# Mutating a minibinder against an Aeromonas VOC domain-containing protein

The target is a VOC domain-containing protein from Aeromonas.

Target sequence: MFDHVEIKVVRFDSCQHFYATVLAPLLIELKWSDEAAAGFGLMGRDHVGFLIERGQQGASCHLAFRADDATQVDAFHHAGIKAGFACNGLPGLRPHGLRPHYAPNYYAAFLGDPDGSNIEAMTYIESSHAANTSQHCATQQKALHSVNPGPEKYT

Starting binder: MSEIVAEFKLKPDSSVRIFDPNAEVERTEDEVIVKRDGEEIKVTGKNLEVEVEDGSIKITAKR

Co-folded model of the target and the binder:
């Protein structure tokens, strides 16, 4: 297990609220905080695996958190939207045919944190639907593009 | 749930720091993989530079 991962944030209080809100459905909770940093870790464990630190320059990154299943991915996104944070991508299957590490069953959602970083929750779902879609991509790909314009944000 | 952070994708001129004195680092053209005990964090970006300093791994994407 990794000791921890750190990012710097500029809007520290807002970012702390963001992560505490959207990571809770992933069973990741605030473990401690002070005026300079906030540490998060899995519920039921005494370990901080993710830490945000107050700074003058933010990480400005795309960060992906692992979810146990699609229900957690959905709840991650719903919690962020309900709290008024930015939608960067609705929950759904993501076509990753150009990337060998991400099978057609890659399921993800995306939110913008207060600093503008792209925050993702993801999982691999067990799905004959995902495998079937991969095998029939030529026709199904066009239908998916017309129904779900994935890269556009909703307002 | 053995790992909470799966991946970073760094924008130009941004960085991330990973603390783990026992982790191994593998590099390819656009990818750095930090490994420990069968777990991994993948960092992607253009022109990745890796600085290892006493248990800290800083990965920077340059333009």
């Amino acid at each position: 297990m990794f000791d921890h991962v750190e990012i710097k944030v500029v809007r520290f209080d807002s970012c702390q609220h963001f992560y505490a809100t959207v990571l809770a459905p992933l069973l990741i909770e605030l473990k401690w905080s002070d005026e300079a940093a906030a540490g998060f870790g899995l519920m039921g464990r005494d370990h901080v695996g993710f830490l945000i630190e107050r700074g003058q320059q933010g990480a400005s990154c795309h960060l992906a958190f692992r979810a146990d299943d699609a229900t957690q991915v959905d709840a991650f996104h719903h919690a962020g939207i309900k709290a008024g944070f930015a939608c960067n991508g609705l929950p759904g299957l993501r076509p990753h045919g150009l990337r060998p590490h991400y099978a057609p069953n890659y399921y993800a959602a995306f939110l913008g944190d207060p600093d503008g970083s792209n925050i993702e929750a993801m999982t691999y779902i067990e799905s004959s639907h995902a495998a079937n879609t991969s095998q029939h991509c030529a026709t199904q790909q066009k239908a998916l593009h017309s129904v779900n314009p994935g890269p556009e944000k909703y307002t | 749930m053995s790992e909470i952070v799966a991946e970073f994708k760094l924008k130009p001129d941004s960085s991330v720091r990973i603390f783990d004195p026992n982790a191994e680092v593998e590099r390819t053209e656009d990818e750095v993989i930090v490994k420990r005990d069968g777990e991994e964090i993948k960092v992607t970006g253009k022109n990745l530079e890796v600085e290892v300093e006493d248990g800290s791994i800083k990965i920077t994407a340059k333009r």

Every structure here, and every gain, loss or tie, is a computed estimate rather than a measurement.

1. The first template, the design each mutant is built on and compared with, is the starting binder. Lys42Leu replaces a lysine that grazes target His101. The calculation is essentially indifferent, so the template stays. The leucine only brushes target Arg99, probably too little contact to matter.

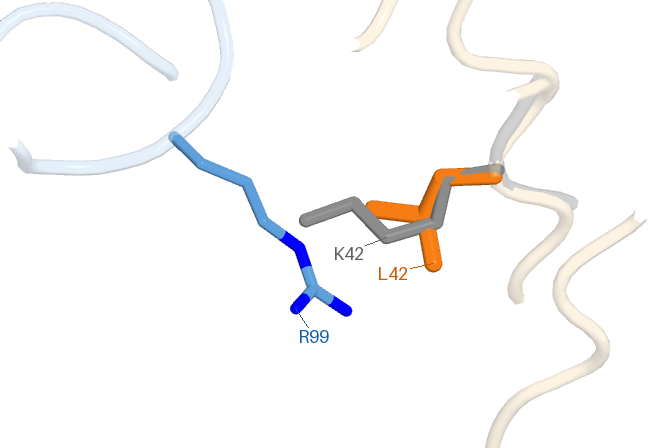
Lys42Leu near target Arg99, with the old side chain gray, the new one orange and target residues blue. These views use one predicted model apiece and draw its polar contacts as dashes; some don't hold up in repeat predictions, and the text doesn't count them.

2. Lys9Gln alters a first-strand residue that rests on target His62, hydrogen-bonds to its backbone and lies near target Arg99. The mutant is favored and becomes the template. Glutamine keeps the His62 contacts, so the likely gain is relief of repulsion between positive charges.

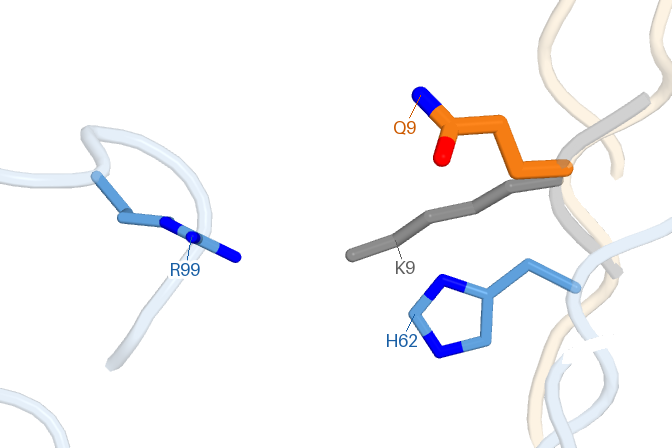
Lys9Gln with target His62 and Arg99.

3. Ser2His, Glu3Lys, Ala6Trp and Arg17Pro come together. Ser2 grazes target Leu42, Glu3 forms a salt bridge with target Arg66, and Ala6 and Arg17 pair with the target backbone at Ala64 and Glu6. The calculation strongly disfavors this mutant. No reliable binding mode emerges; plausible causes include the reversed charge, tryptophan's bulk and proline's missing backbone NH.

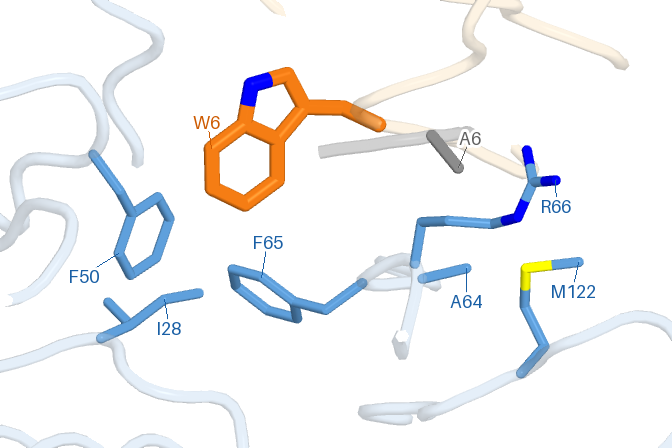
Ala6Trp with target Ala64, Phe65, Arg66 and Met122.

4. Ile4Val, Val5Ala, Val34Ala and Arg36Ala all shorten side chains. Ile4 and Val5 cover a hydrophobic target patch including Ile28, Leu42, Leu63 and Phe65; the other two lack steady contacts. The set is disfavored and dropped. Both fifth-strand neighbors of target Phe2 aside, the clearest change is that residues 4 and 5 leave the patch, which probably outweighs new packing by Ala34 and Ala36 on Phe2.

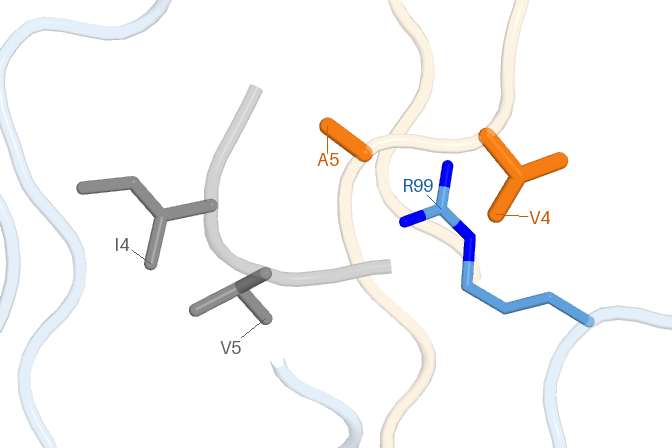
Ile4Val and Val5Ala with target Arg99.

5. Glu3Asp, Asp20Glu, Glu39Ser and Ile41Ser follow. Glu3 pairs with target Arg66, Asp20 lies near target Asp3, Ile41 skims target Val5, and Glu39 has no stable partner. The calculation disfavors them, leaving the template unchanged. The mutant has no dependable pose, so contacts cannot identify the cause.

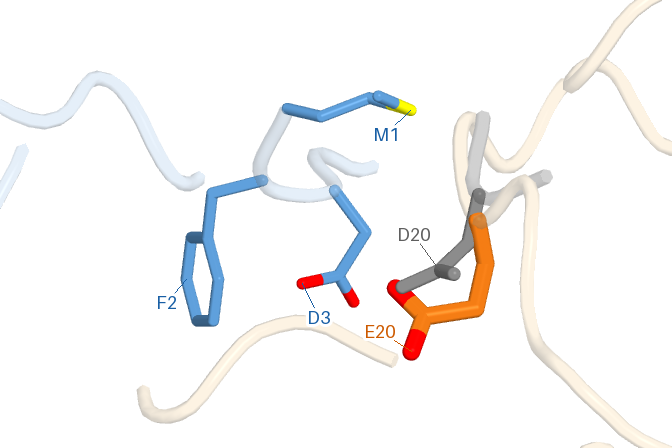
Asp20Glu with target Met1, Phe2 and Asp3.

6. Met1Leu, Ile4Phe, Ser14Ala and Lys42Leu are combined. Only Ile4, in the hydrophobic patch, is firmly engaged; Ser14 brushes target Ala59 and Ser60. This mutant is favored and taken as the template. Phe4 additionally reaches target Phe50, while Leu1 meets target Leu42 and Arg45, Ala14 target Ala59, and binder Leu42 target Arg99. Fuller nonpolar packing probably helps, though no mutation can be credited alone.

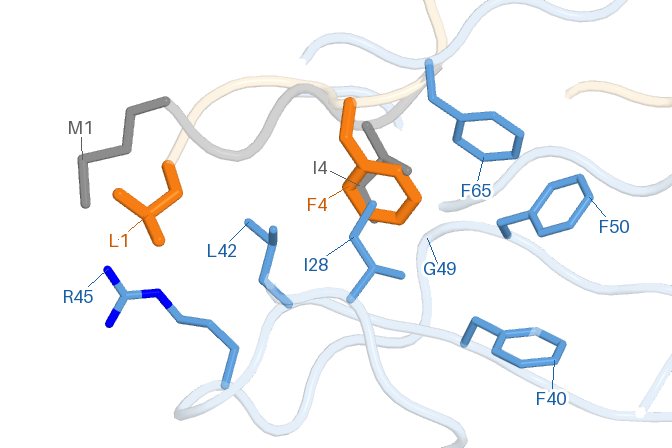
Ile4Phe and Met1Leu with target Ile28, Leu42, Arg45, Phe50 and Phe65.

7. Phe4Gln, Lys11Gln, Ile33Leu and Lys35Leu alter the aromatic residue in the patch, a lysine against target Ser60 and two residues with little or no contact. They are heavily disfavored and discarded. Gln4 retains the backbone hydrogen bond to target Arg66 but none of the packing, as might be expected of a polar amide on a greasy surface.

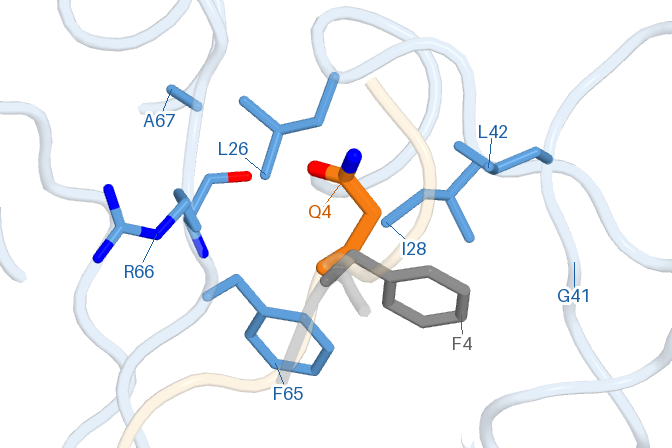
Phe4Gln with target Ile28, Leu42, Phe65 and Arg66.

8. Ser2His and Asp13Gly change a serine without steady contacts and an aspartate grazing target Ala59. The calculation favors the pair, which joins the template. His2 only skims target Met1, Leu42 and Asp68, and Gly13 has no lasting contact, so the interface offers no clear explanation.

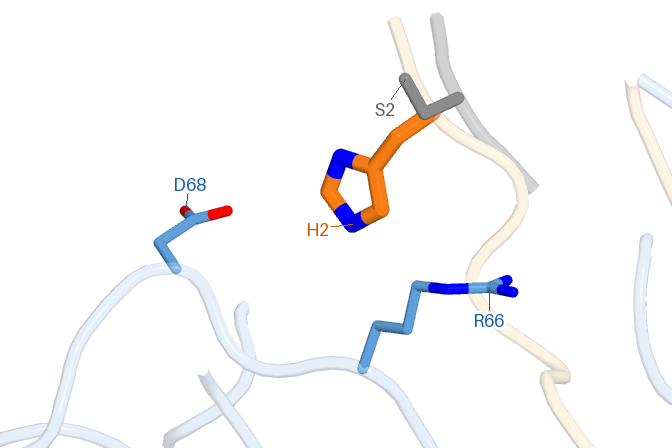
Ser2His with target Arg66 and Asp68.

9. Next come Phe4Ile, Gln9Ile, Asp20Trp and Glu39Gln. Phe4 fills the patch, Gln9 pairs with target His62, Asp20 rests on target Phe2, and Glu39 hydrogen-bonds to the backbone of target Met1. The mutant is strongly disfavored and set aside. Ile9 keeps its pairing, but Ile4 misses target Phe50 and Phe65, and residues 20 and 39 release the target's N-terminus. Either loss could contribute.

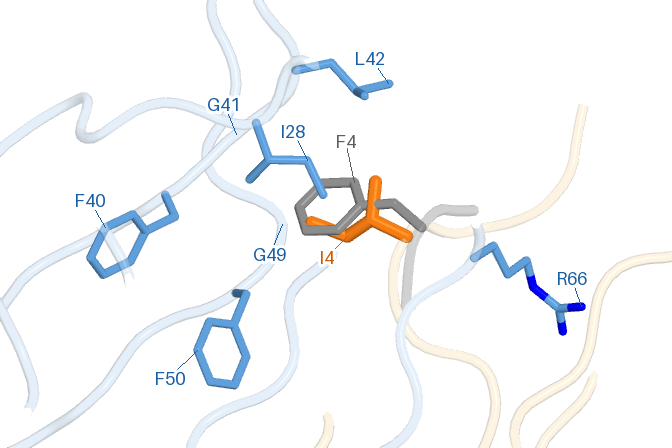
Phe4Ile with target Ile28, Leu42, Gly49 and Phe50.

10. Glu3Asn, Ala6His, Leu10Phe and Thr44Ser are applied. Glu3 contacts target Met1, Phe2 and Arg66, Ala6 pairs with target Ala64, Leu10 brushes target Ser60 and Cys61, and Thr44 has no steady partner. Favored by the calculation, this mutant becomes the template. Asn3 keeps only Phe2, but His6 reaches target Met122 and Phe10 settles on Cys61. The rings plausibly add packing along the paired strand.

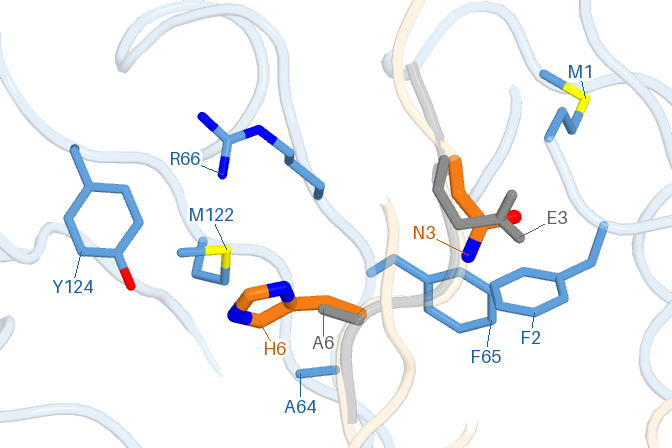
Ala6His and Glu3Asn with target Phe2, Ala64, Arg66 and Met122.

11. Phe10Asn and Asp20Glu replace the ring on target Cys61 and an aspartate that touches target Phe2 and hydrogen-bonds to the backbone of target Asp3. The pair is sharply disfavored and dropped. No trustworthy pose remains. Asparagine may pack poorly, or glutamate may be too long for the hydrogen bond.

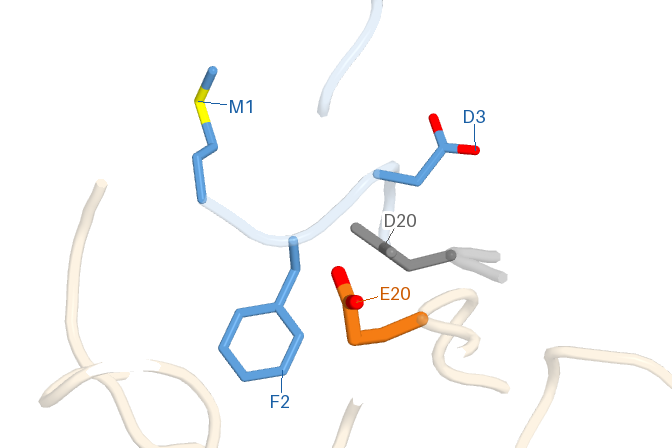
Asp20Glu with target Met1, Phe2 and Asp3.

12. Of Arg27Gln, Arg36Leu, Ser56Asn and Lys58Leu, only the second affects a contact: Arg36 lies on target Phe2 and hydrogen-bonds to the backbone of target Met1. The calculation favors the set, giving a new template. Leu36 loses that bond but keeps Phe2, a natural nonpolar partner. Binder Arg17 also gains a hydrogen bond to target His4 and a salt bridge with target Glu6, so the benefit may be indirect.

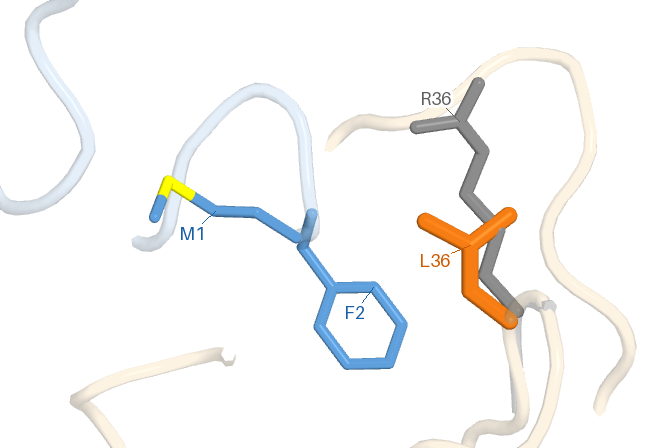
Arg36Leu with target Met1 and Phe2.

13. Asn3Met, Ala14Ile, Glu40Asp and Ile41Val are tried together. Asn3 and Ile41 lean on target Phe2, Glu40 grazes it, and Ala14 skims target Ala59 to Cys61. The result is strongly disfavored, and the template stands. Without a credible pose the cause is uncertain, though disturbed packing around Phe2 is one possibility.

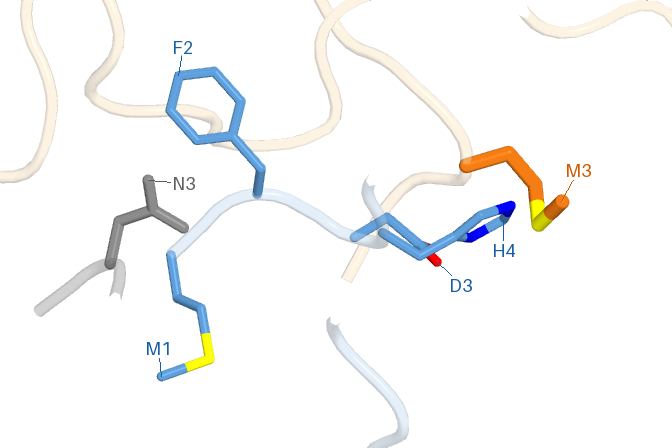
Asn3Met with target Met1, Phe2, Asp3 and His4.

14. Leu36Ala and Glu39Gln alter residues holding target Phe2 and the backbone of target Met1, respectively. The calculation disfavors this mutant, which is not kept. Ala36 still meets Phe2, but Gln39 loses the hydrogen bond and binder Ala23 leaves Phe2. A smaller side chain and a neutral acceptor probably hold this end more loosely.

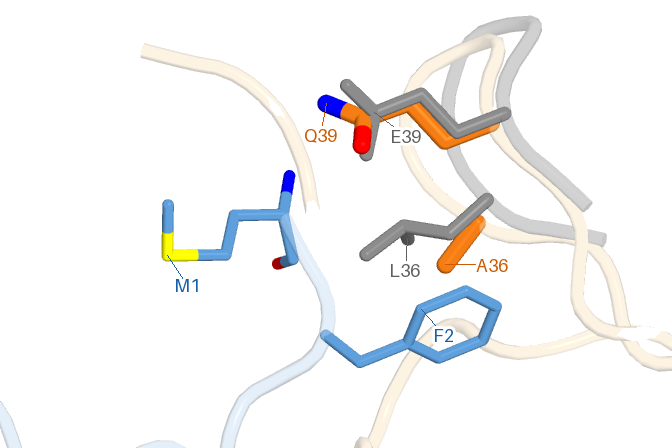
Leu36Ala and Glu39Gln with target Met1 and Phe2.

15. Glu40Arg reverses the charge of a residue that only brushes target Phe2. It is heavily disfavored and left out. Arg40 brushes Phe2 too, but binder Glu31 and Leu42 lose their salt bridge and packing with target Arg99. Added positive charge may make this face less welcoming to that arginine.

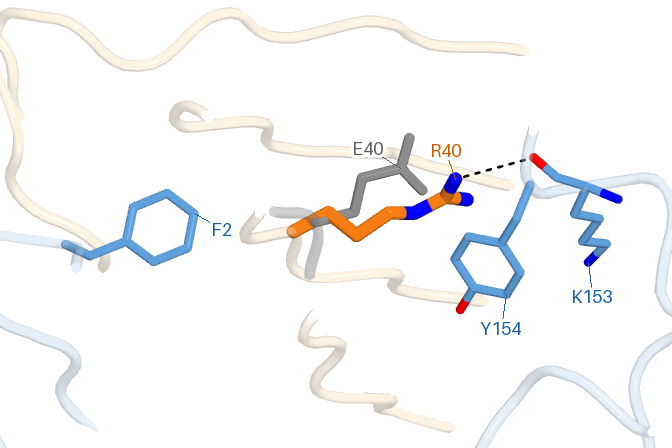
Glu40Arg with target Phe2, Lys153 and Tyr154.

16. Asp20Lys and Glu39Phe replace the acids that hydrogen-bond to the target backbone at Asp3 and Met1. The calculation strongly disfavors them, so the template stays. Lys20 forms a salt bridge with Asp3, but both hydrogen bonds vanish and the binder shifts, losing target Met122 and Leu98. The new charge pair apparently cannot compensate.

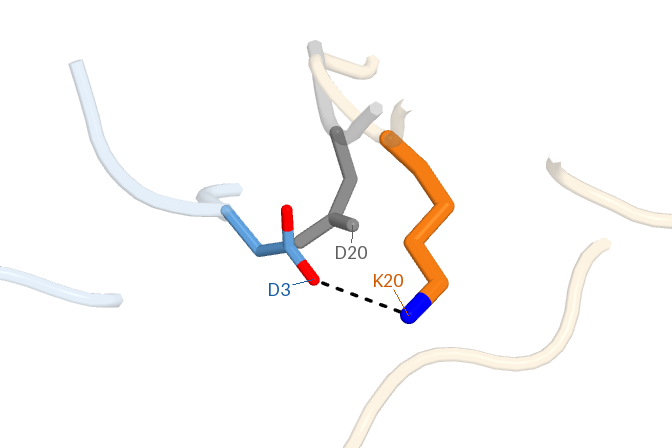
Asp20Lys with target Asp3.

17. His2Ser, Phe4Leu, Phe10Leu and Leu42Lys change a lightly engaged histidine and the residues packed on the patch, target Cys61 and target Arg99. This mutant is also strongly disfavored. Leu4 falls short of target Phe50 and Phe65, Leu10 only grazes Cys61, and Lys42 leaves Arg99. Leucine seems too small to stand in for one or both rings.

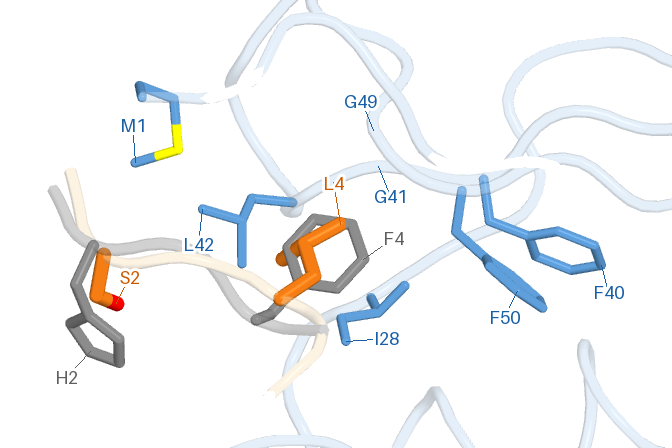
Phe4Leu and His2Ser with target Met1, Ile28, Leu42 and Phe50.

The best design is mutant 12, which accumulates the mutations of mutants 2, 6, 8, 10 and 12. The calculation favors it greatly over the start and models its interface confidently.

Final binder: LHNFVHEFQFKPGASVRIFDPNAEVEQTEDEVIVKLDGEEILVSGKNLEVEVEDGNILITAKR

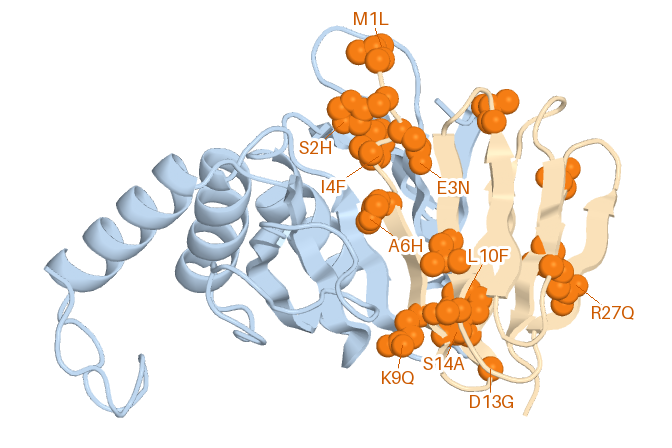
The final complex, with the target pale blue, the binder pale orange and side chains that differ from the start as orange spheres.

The predictions favor a binder whose backbone pairs with target His62, Ala64 and Arg66 through residues 4, 6, 7 and 9, and with target His4 and Glu6 through residues 17 and 19. Since most mutations came in groups, most side-chain preferences are inferred. Phenylalanine suits position 4, covering target Ile28, Leu42, Phe50 and Phe65 with help from binder Val5. Binder Phe8 packs on target Val5, Ile7 and Leu63, and rings at 6 and 10 reach target Met122 and Cys61. Nonpolar binder residues 34, 36 and 41 surround target Phe2, while Asp20 and Glu39 hydrogen-bond to the nearby target backbone.

The calculations argue against smaller or polar residues at 4 and 10, and against replacing Asp20 or Glu39. Their most direct evidence, from single mutations, concerns charge: neutral glutamine is favored over lysine at 9, near target Arg99, and glutamate is strongly favored over arginine at 40.